# A helical minibinder against an MPN domain protein

Oily and charged side chains lay close together on this largely helical patch of an MPN domain-containing protein from Gammaproteobacteria. A binder had to cover nonpolar surface without stranding nearby charges away from water.

Target sequence: MYQPTYGQGKLVELNEAPGEYYQLSHPVTADELMDIALEMANDRLKRGEALTSPMACRRSLTTLMRDLEREVFGVLFLDNHHRLIKFEVLFYGTIDSAAVYPREVVKRALTWNASAVILAHNHPSGVNEASQADRKITQRLVEALQLIDVRVLDHFIVGESITSFLERGWL

Starting binder: ESPTQILIEIMKDLLDEGDPRSPQVRPILRRIVQELMERSEFSEEDREELESLFDPQQLQIIRELIEEQ

A model of the two together, with the target as the first chain:
Amino acid sequence: MYQPTYGQGKLVELNEAPGEYYQLSHPVTADELMDIALEMANDRLKRGEALTSPMACRRSLTTLMRDLEREVFGVLFLDNHHRLIKFEVLFYGTIDSAAVYPREVVKRALTWNASAVILAHNHPSGVNEASQADRKITQRLVEALQLIDVRVLDHFIVGESITSFLERGWL
Amino acid sequence: ESPTQILIEIMKDLLDEGDPRSPQVRPILRRIVQELMERSEFSEEDREELESLFDPQQLQIIRELIEEQ
């Protein structure tokens, strides 16, 4: 039995190793291969597994965010079992002008009935260190989301590699 | 901006722009009212501001949500 495919059927999962090995049914362009990878990264976030494993979440976020040309700020909204409800990119901007409005994040958490969130943003420069602004907005979001009993589980900075606020002790 | 003010502003946005009776919006409004009622920082000045910010139909909806608690 084959598994669900990506890329409109161009990528086929091998029956003997489900979820581990895939082969192309047809030649694809480089752009098509990148689109397949993005589709897989989104699918892994949406599979309903608990997002308490840093390794799985890191890989998908890196795939989705590292190569974006501009800075974006996204939020993974999680249920009370830490499974993904929704990933949204909420803010766009340069590093100096990333205007993250805690009120909007609270509103979206209420809209999705989230119990927890994971924060993520990329640095197009490749720098994976958190700026002072990154630390300040993270603390403001922790305080704002506490109003509605929503826990910030982590904040990832996606640069050349990925940095976790939780692992660095910044949360 | 105080925690109470954040919740009041979200409630105003939802009442102005949404359908407060819809199954998507009403539970959010109920949750906000619950949080406002539980916060000890909700002052008489905040109550007077709330009455000036919302029209009579919106105030009636808020009152109904308070009574549901």
């Amino acid at each position: 039995m084959y598994q669900p495919t990506y890329g409109q059927g161009k990528l086929v999962e091998l029956n003997e190793a489900p979820g581990e090995y895939y082969q192309l049914s047809h030649p694809v362009t480089a752009d098509e291969l990148m689109d397949i990878a993005l589709e897989m990264a989104n699918d892994r976030l949406k599979r309903g597994e608990a997002l308490t494993s840093p390794m799985a979440c890191r890989r998908s976020l890196t795939t989705l965010m590292r190569d974006l040309e501009r800075e974006v700020f996204g939020v993974l909204f999680l249920d009370n079992h830490h499974r993904l409800i929704k990933f949204e990119v909420l803010f766009y901007g340069t590093i100096d002008s990333a205007a993250v409005y805690p009120r909007e994040v609270v509103k979206r958490a209420l809209t999705w009935n989230a119990s927890a969130v994971i924060l993520a943003h990329n640095h197009p420069s490749g720098v994976n260190e958190a700026s002072q602004a990154d630390r300040k907005i993270t603390q403001r979001l922790v305080e704002a989301l506490q109003l509605i009993d929503v826990r910030v589980l982590d904040h990832f900075i996606v640069g050349e590699s990925i940095t976790s606020f939780l692992e660095r002790g910044w949360l | 901006e105080s925690p109470t003010q954040i919740l009041i502003e979200i409630m105003k946005d939802l009442l102005d722009e949404g359908d407060p009776r819809s199954p998507q919006v009403r539970p959010i409004l109920r949750r906000i009212v619950q949080e406002l009622m539980e916060r000890s920082e909700f002052s008489e000045e905040d109550r007077e501001e709330l009455e000036s910010l919302f029209d009579p139909q919106q105030l009636q909806i808020i009152r109904e949500l308070i009574e549901e608690q």

All structures and outcomes were computed, and none was tested experimentally. The starting binder had no reliable docked position. Each mutant was compared with the template, the best design up to that point.

## 1. Positions 13 and 27

With glutamate in place of Asp13 and arginine in place of Pro27, predicted binding went up. Glu13, in the binder's first helix, formed a salt bridge with target Lys107, despite nearby Glu104. Arg27, in the second helix, hydrogen-bonded to the backbone of target Leu110 and Thr111. Either mutation might have been responsible, and both entered the template.

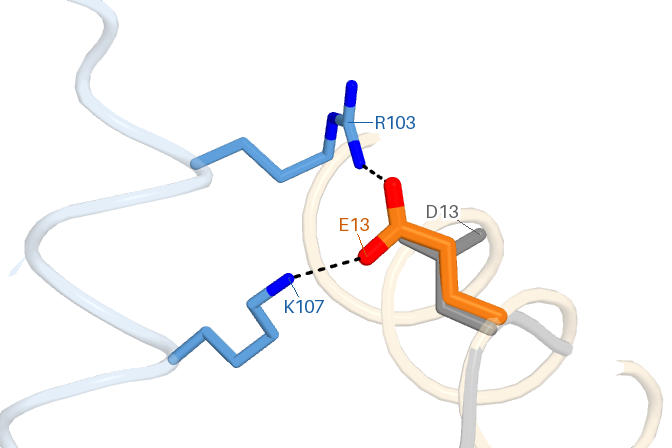
Glutamate in place of Asp13 near target Arg103 and Lys107, with old side chain gray, new orange and target residues blue. Throughout, dashed lines are the polar contacts of just the one model drawn; a bond that most other predictions lack is treated as absent in the text.

## 2. Position 10

The mutant with threonine in place of Ile10 lost predicted affinity. Isoleucine had rested against target Arg103, Val106 and Lys107, whereas threonine reached only Lys107. A hydroxyl probably suited this nonpolar contact poorly, and a new bridge from binder Glu1 to Arg103 did not compensate.

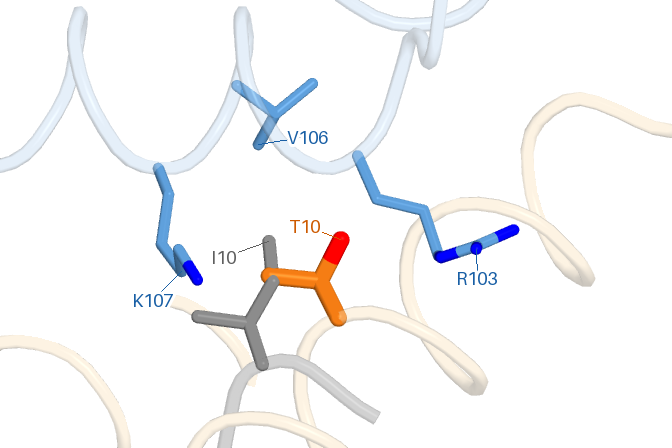
Threonine in place of Ile10, with target Arg103, Val106 and Lys107.

## 3. Position 3

The binder bearing arginine in place of Pro3 was predicted to stick far worse than the template. Proline, early in the first helix, had lain against target Leu147, and the mutant had no dependable placement. A long, charged side chain plausibly mismatched that leucine.

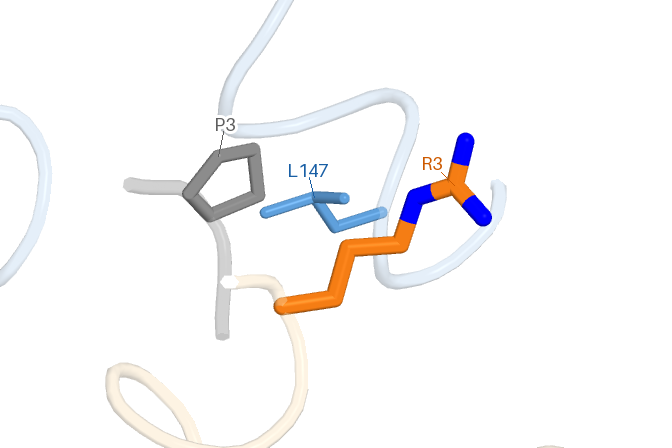
Arginine in place of Pro3, with target Leu147.

## 4. Positions 13, 27 and 31

Aspartate in place of Glu13, histidine in place of Arg27 and lysine in place of Arg31 gave a predicted affinity loss. The template's arginines had hydrogen-bonded to the target backbone, Arg27 at Leu110 and Thr111, and Arg31 at Ile148. The mutant could not be docked with confidence, and no single mutation could be blamed.

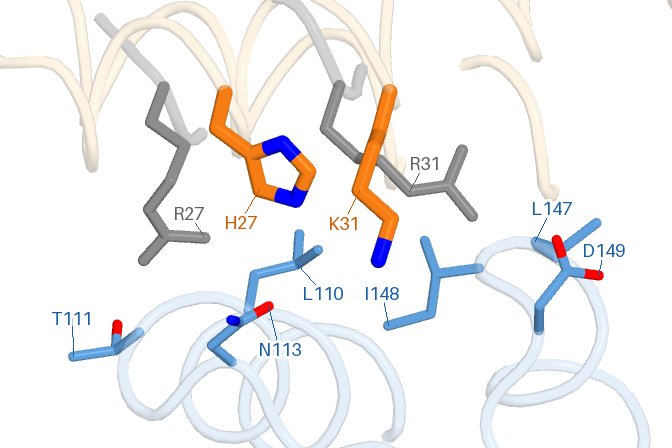
Lysine in place of Arg31 and histidine in place of Arg27, near target Leu110, Thr111 and Ile148.

## 5. Position 6

With phenylalanine in place of Ile6, predicted binding rose sharply. Isoleucine had touched only target Arg103, but the ring also reached Pro102, Val106, Ala144 and Leu147. Its broad face apparently covered nonpolar surface spanning two target helices. This mutant became the template.

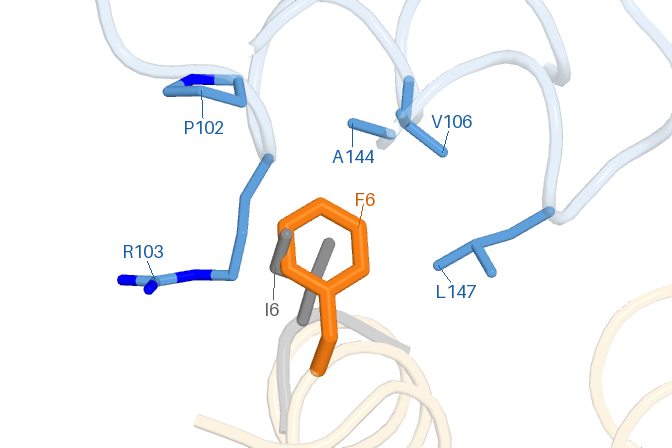
Phenylalanine in place of Ile6, with target Pro102, Arg103, Val106, Ala144 and Leu147.

## 6. Position 13

The mutant with aspartate in place of Glu13 roughly kept its predicted affinity. Both acids bridged target Arg103 and Lys107 while lying near Glu104, so charge seemed to matter more than length. The template retained glutamate.

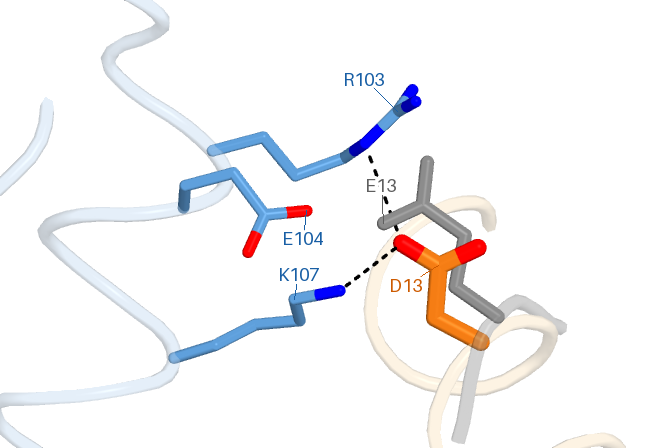
Aspartate in place of Glu13, with target Arg103, Glu104 and Lys107.

## 7. Position 28

The binder bearing glutamine in place of Ile28 was predicted to hold much more weakly than the template. Glutamine preserved this second-helix position's packing on target Leu110 and Thr111, and even hydrogen-bonded to Thr111. Further contacts appeared elsewhere, so lost contacts did not explain the result. Burying a polar amide may have been costly.

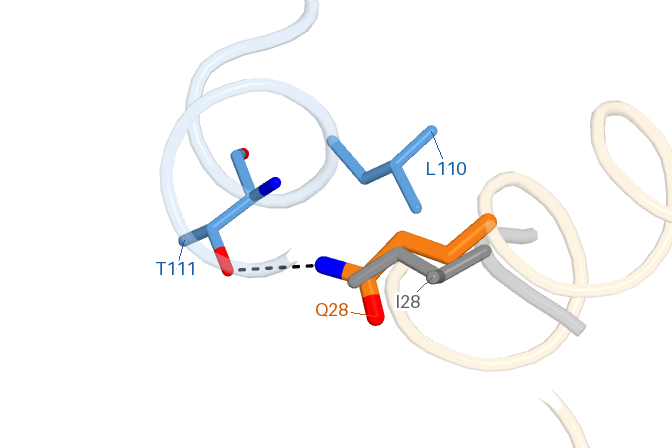
Glutamine in place of Ile28, with target Leu110 and Thr111.

## 8. Positions 28, 35 and 39

Valine in place of Ile28, leucine in place of Glu35 and tyrosine in place of Arg39 brought a large predicted loss. Valine kept target Leu110 but lost Thr111. Leucine removed a like-charge approach to target Asp149 and met Ile148, while loop position 39 still only grazed Leu147. Binder Phe6 and Arg27 also lost contacts, suggesting a shifted fit that could not be traced to one mutation.

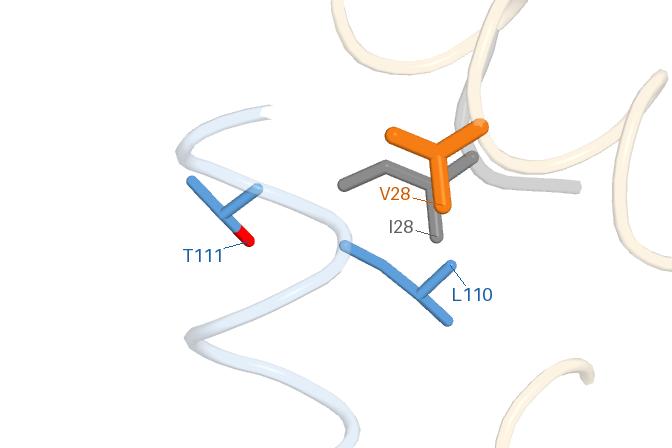
Valine in place of Ile28, with target Leu110 and Thr111.

## 9. Positions 13 and 17

With isoleucine in place of Glu13 and aspartate in place of Glu17, predicted binding fell steeply, and no reliable docking remained. Glu13 had bridged target Arg103 and Lys107, whereas Glu17 had only brushed Lys107. Removing the charge at 13 was the likelier cause, though it was not isolated.

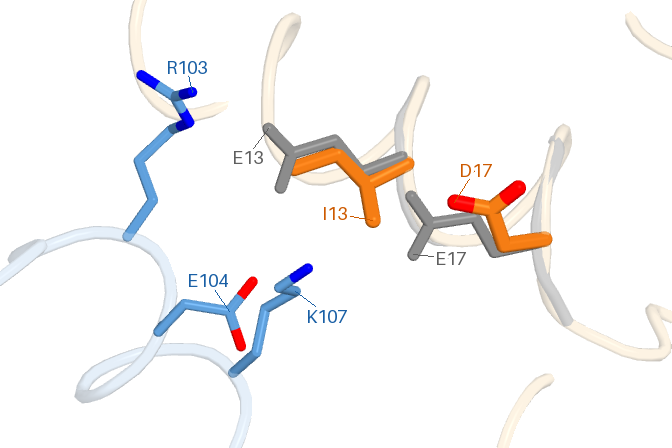
Isoleucine in place of Glu13 and aspartate in place of Glu17, overlaid on the template's pose near target Arg103, Glu104 and Lys107.

## 10. Positions 6, 10 and 32

The mutant with isoleucine in place of Phe6, alanine in place of Ile10 and valine in place of Ile32 lost much predicted affinity, and its placement became uncertain. All three side chains shrank, presumably thinning the packing around target Val106 in the first two cases and Leu110 in the third.

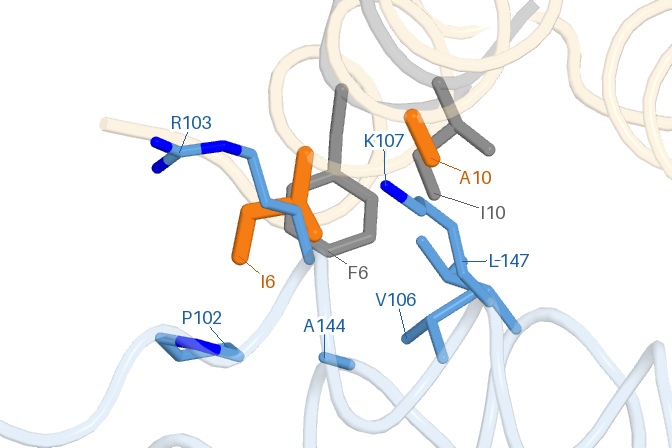
Isoleucine in place of Phe6 and alanine in place of Ile10, near target Arg103, Val106, Lys107 and Leu147.

## 11. Position 10

The binder bearing valine in place of Ile10 was predicted to stick better, and became the template. Valine kept target Arg103 and Lys107 but lost Val106. Meanwhile binder Leu7 reached target Leu147, and binder Glu17 bridged to Lys107. A slightly smaller side chain perhaps let the helix settle, provided it stayed nonpolar, unlike the similarly sized threonine.

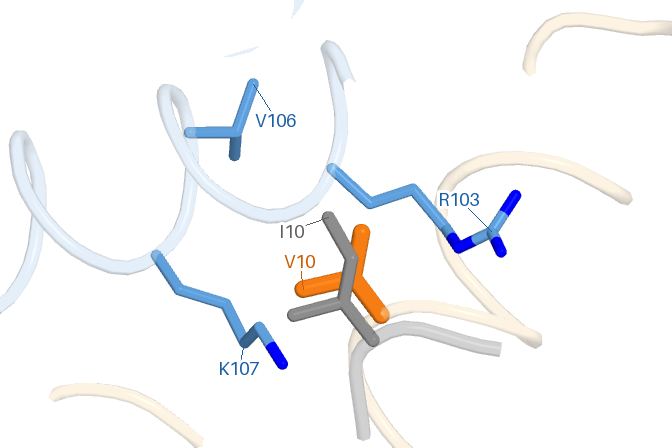
Valine in place of Ile10, with target Arg103, Val106 and Lys107.

## 12. Positions 28 and 32

Arginine in place of Ile28 and alanine in place of Ile32 produced a large predicted loss and no trustworthy docking. Both isoleucines had covered target Leu110, with Ile28 also touching Thr111. Added charge, lost bulk or both could have spoiled that packing.

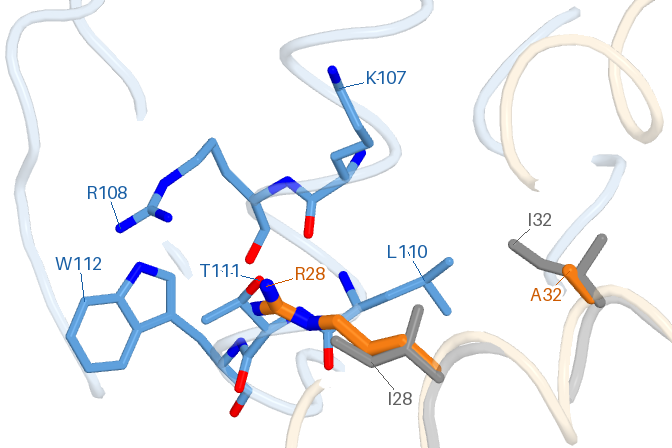
Arginine in place of Ile28 and alanine in place of Ile32, overlaid on the template's pose near target Lys107, Leu110 and Thr111.

## 13. Positions 34 and 47

With arginine in place of Gln34 and phenylalanine in place of Arg47, predicted binding stayed about level. Neither position, in the second and third helices respectively, touched the target consistently before or after. The template was unchanged.

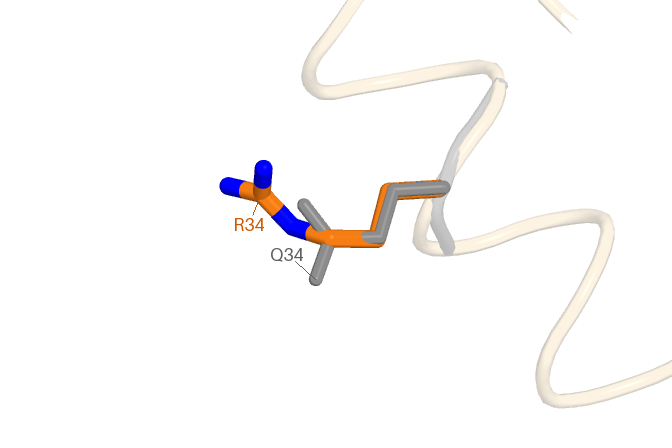
Arginine in place of Gln34, with no target residue close enough to draw.

## 14. Position 65

The mutant with valine in place of Leu65 held about the same predicted affinity and was not adopted. Neither residue made lasting target contact from the fourth helix. Binder Val10 and Leu14 slipped off target Lys107 without evident cost.

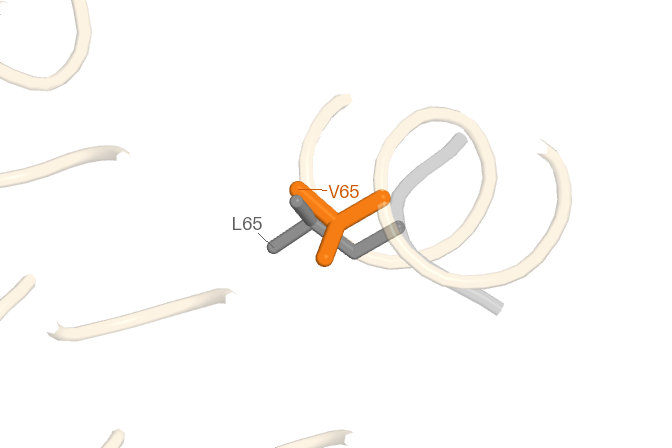
Valine in place of Leu65, with no target residue within drawing range.

## 15. Position 13

The binder bearing proline in place of Glu13 was predicted to bind far worse, with no credible placement. Proline removed the acid that had bridged target Arg103 and Lys107. Lacking a backbone amide hydrogen, it may also have distorted the helix.

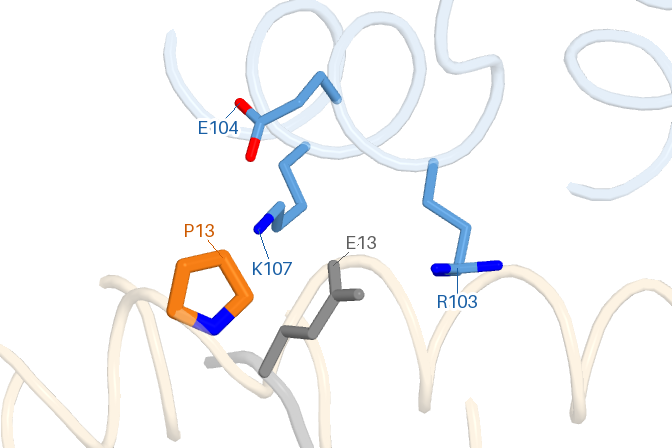
Proline in place of Glu13, overlaid on the template's pose with target Arg103, Glu104 and Lys107.

## 16. Positions 28, 35 and 38

Methionine in place of Ile28, alanine in place of Glu35 and lysine in place of Glu38 yielded a predicted gain. Methionine maintained nonpolar packing on target Leu110 and Thr111. Alanine removed an acid beside target Asp149, and lysine bridged to that aspartate from a previously unengaged position. Binder Arg31 added hydrogen bonds to target Asn113 and the Ala114 backbone. Better charge matching was a plausible reason, but no mutation was isolated. All three entered the template.

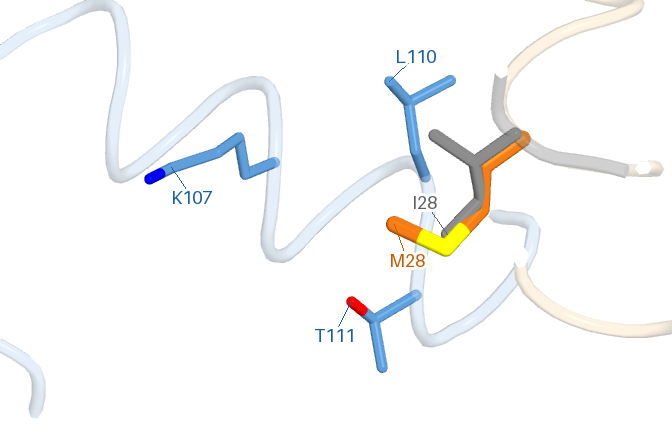
Methionine in place of Ile28, with target Lys107, Leu110 and Thr111.

## 17. Positions 6 and 35

With isoleucine in place of Phe6 and valine in place of Ala35, predicted binding went down. Isoleucine kept target Pro102 and Arg103 but lost Val106, Ala144 and Leu147. Valine packed against Leu147, which alanine had only skimmed. Given the fifth mutant, losing the ring was the likelier cause.

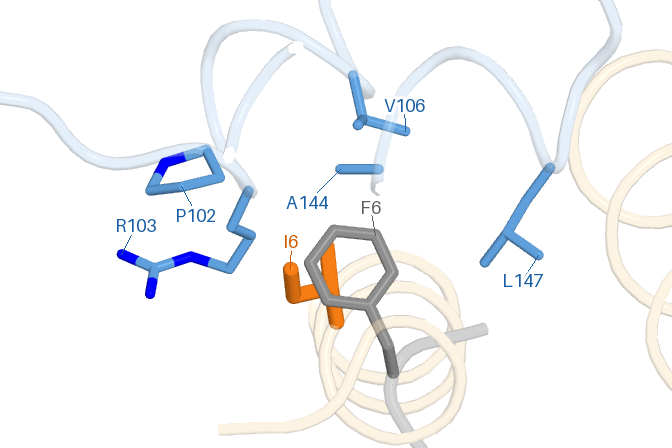
Isoleucine in place of Phe6, with target Pro102, Arg103, Val106, Ala144 and Leu147.

## 18. Position 31

The mutant with asparagine in place of Arg31 roughly retained its predicted affinity. Asparagine still touched target Leu110 but gave up hydrogen bonds to Asn113 and the backbone of Ala114 and Ile148. Binder Arg27 picked up Asn113, perhaps compensating. The template kept Arg31.

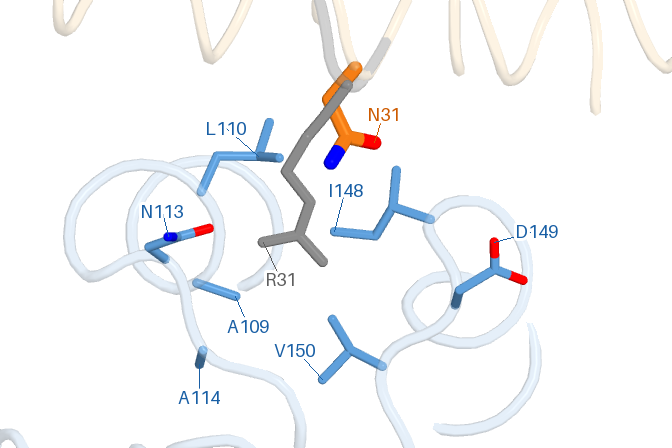
Asparagine in place of Arg31, near target Leu110, Asn113, Ala114 and Ile148.

## The final design and what the predictions favored

The sixteenth mutant was the best overall, with a confidently modelled interface and far better predicted binding than the start. It carried Phe6, Val10, Glu13, Arg27, Met28, Ala35 and Lys38.

Final binder: ESPTQFLIEVMKELLDEGDPRSPQVRRMLRRIVQALMKRSEFSEEDREELESLFDPQQLQIIRELIEEQ

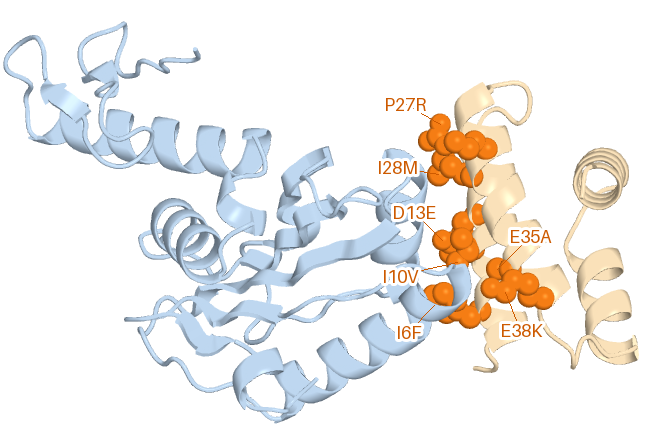
The final complex, with target pale blue, binder pale orange and side chains differing from the start as orange spheres.

The binder's first two helices carried the interface. In the first, the predictions favored phenylalanine at 6, spanning target Pro102 to Leu147, a compact nonpolar residue at 10, and either acid at 13 facing target Arg103 and Lys107. In the second, they favored sizeable nonpolar side chains at 28 and probably 32, against target Leu110. Arginine at 27 near the target's Thr111 backbone, and alanine at 35 with lysine at 38 near target Asp149, were supported only in combinations. Position 31 tolerated losing its hydrogen bonds.

The predictions argued against arginine in place of Pro3, polar residues at 10 or 28, giving up the ring at 6, and replacing the acid at 13, especially with proline.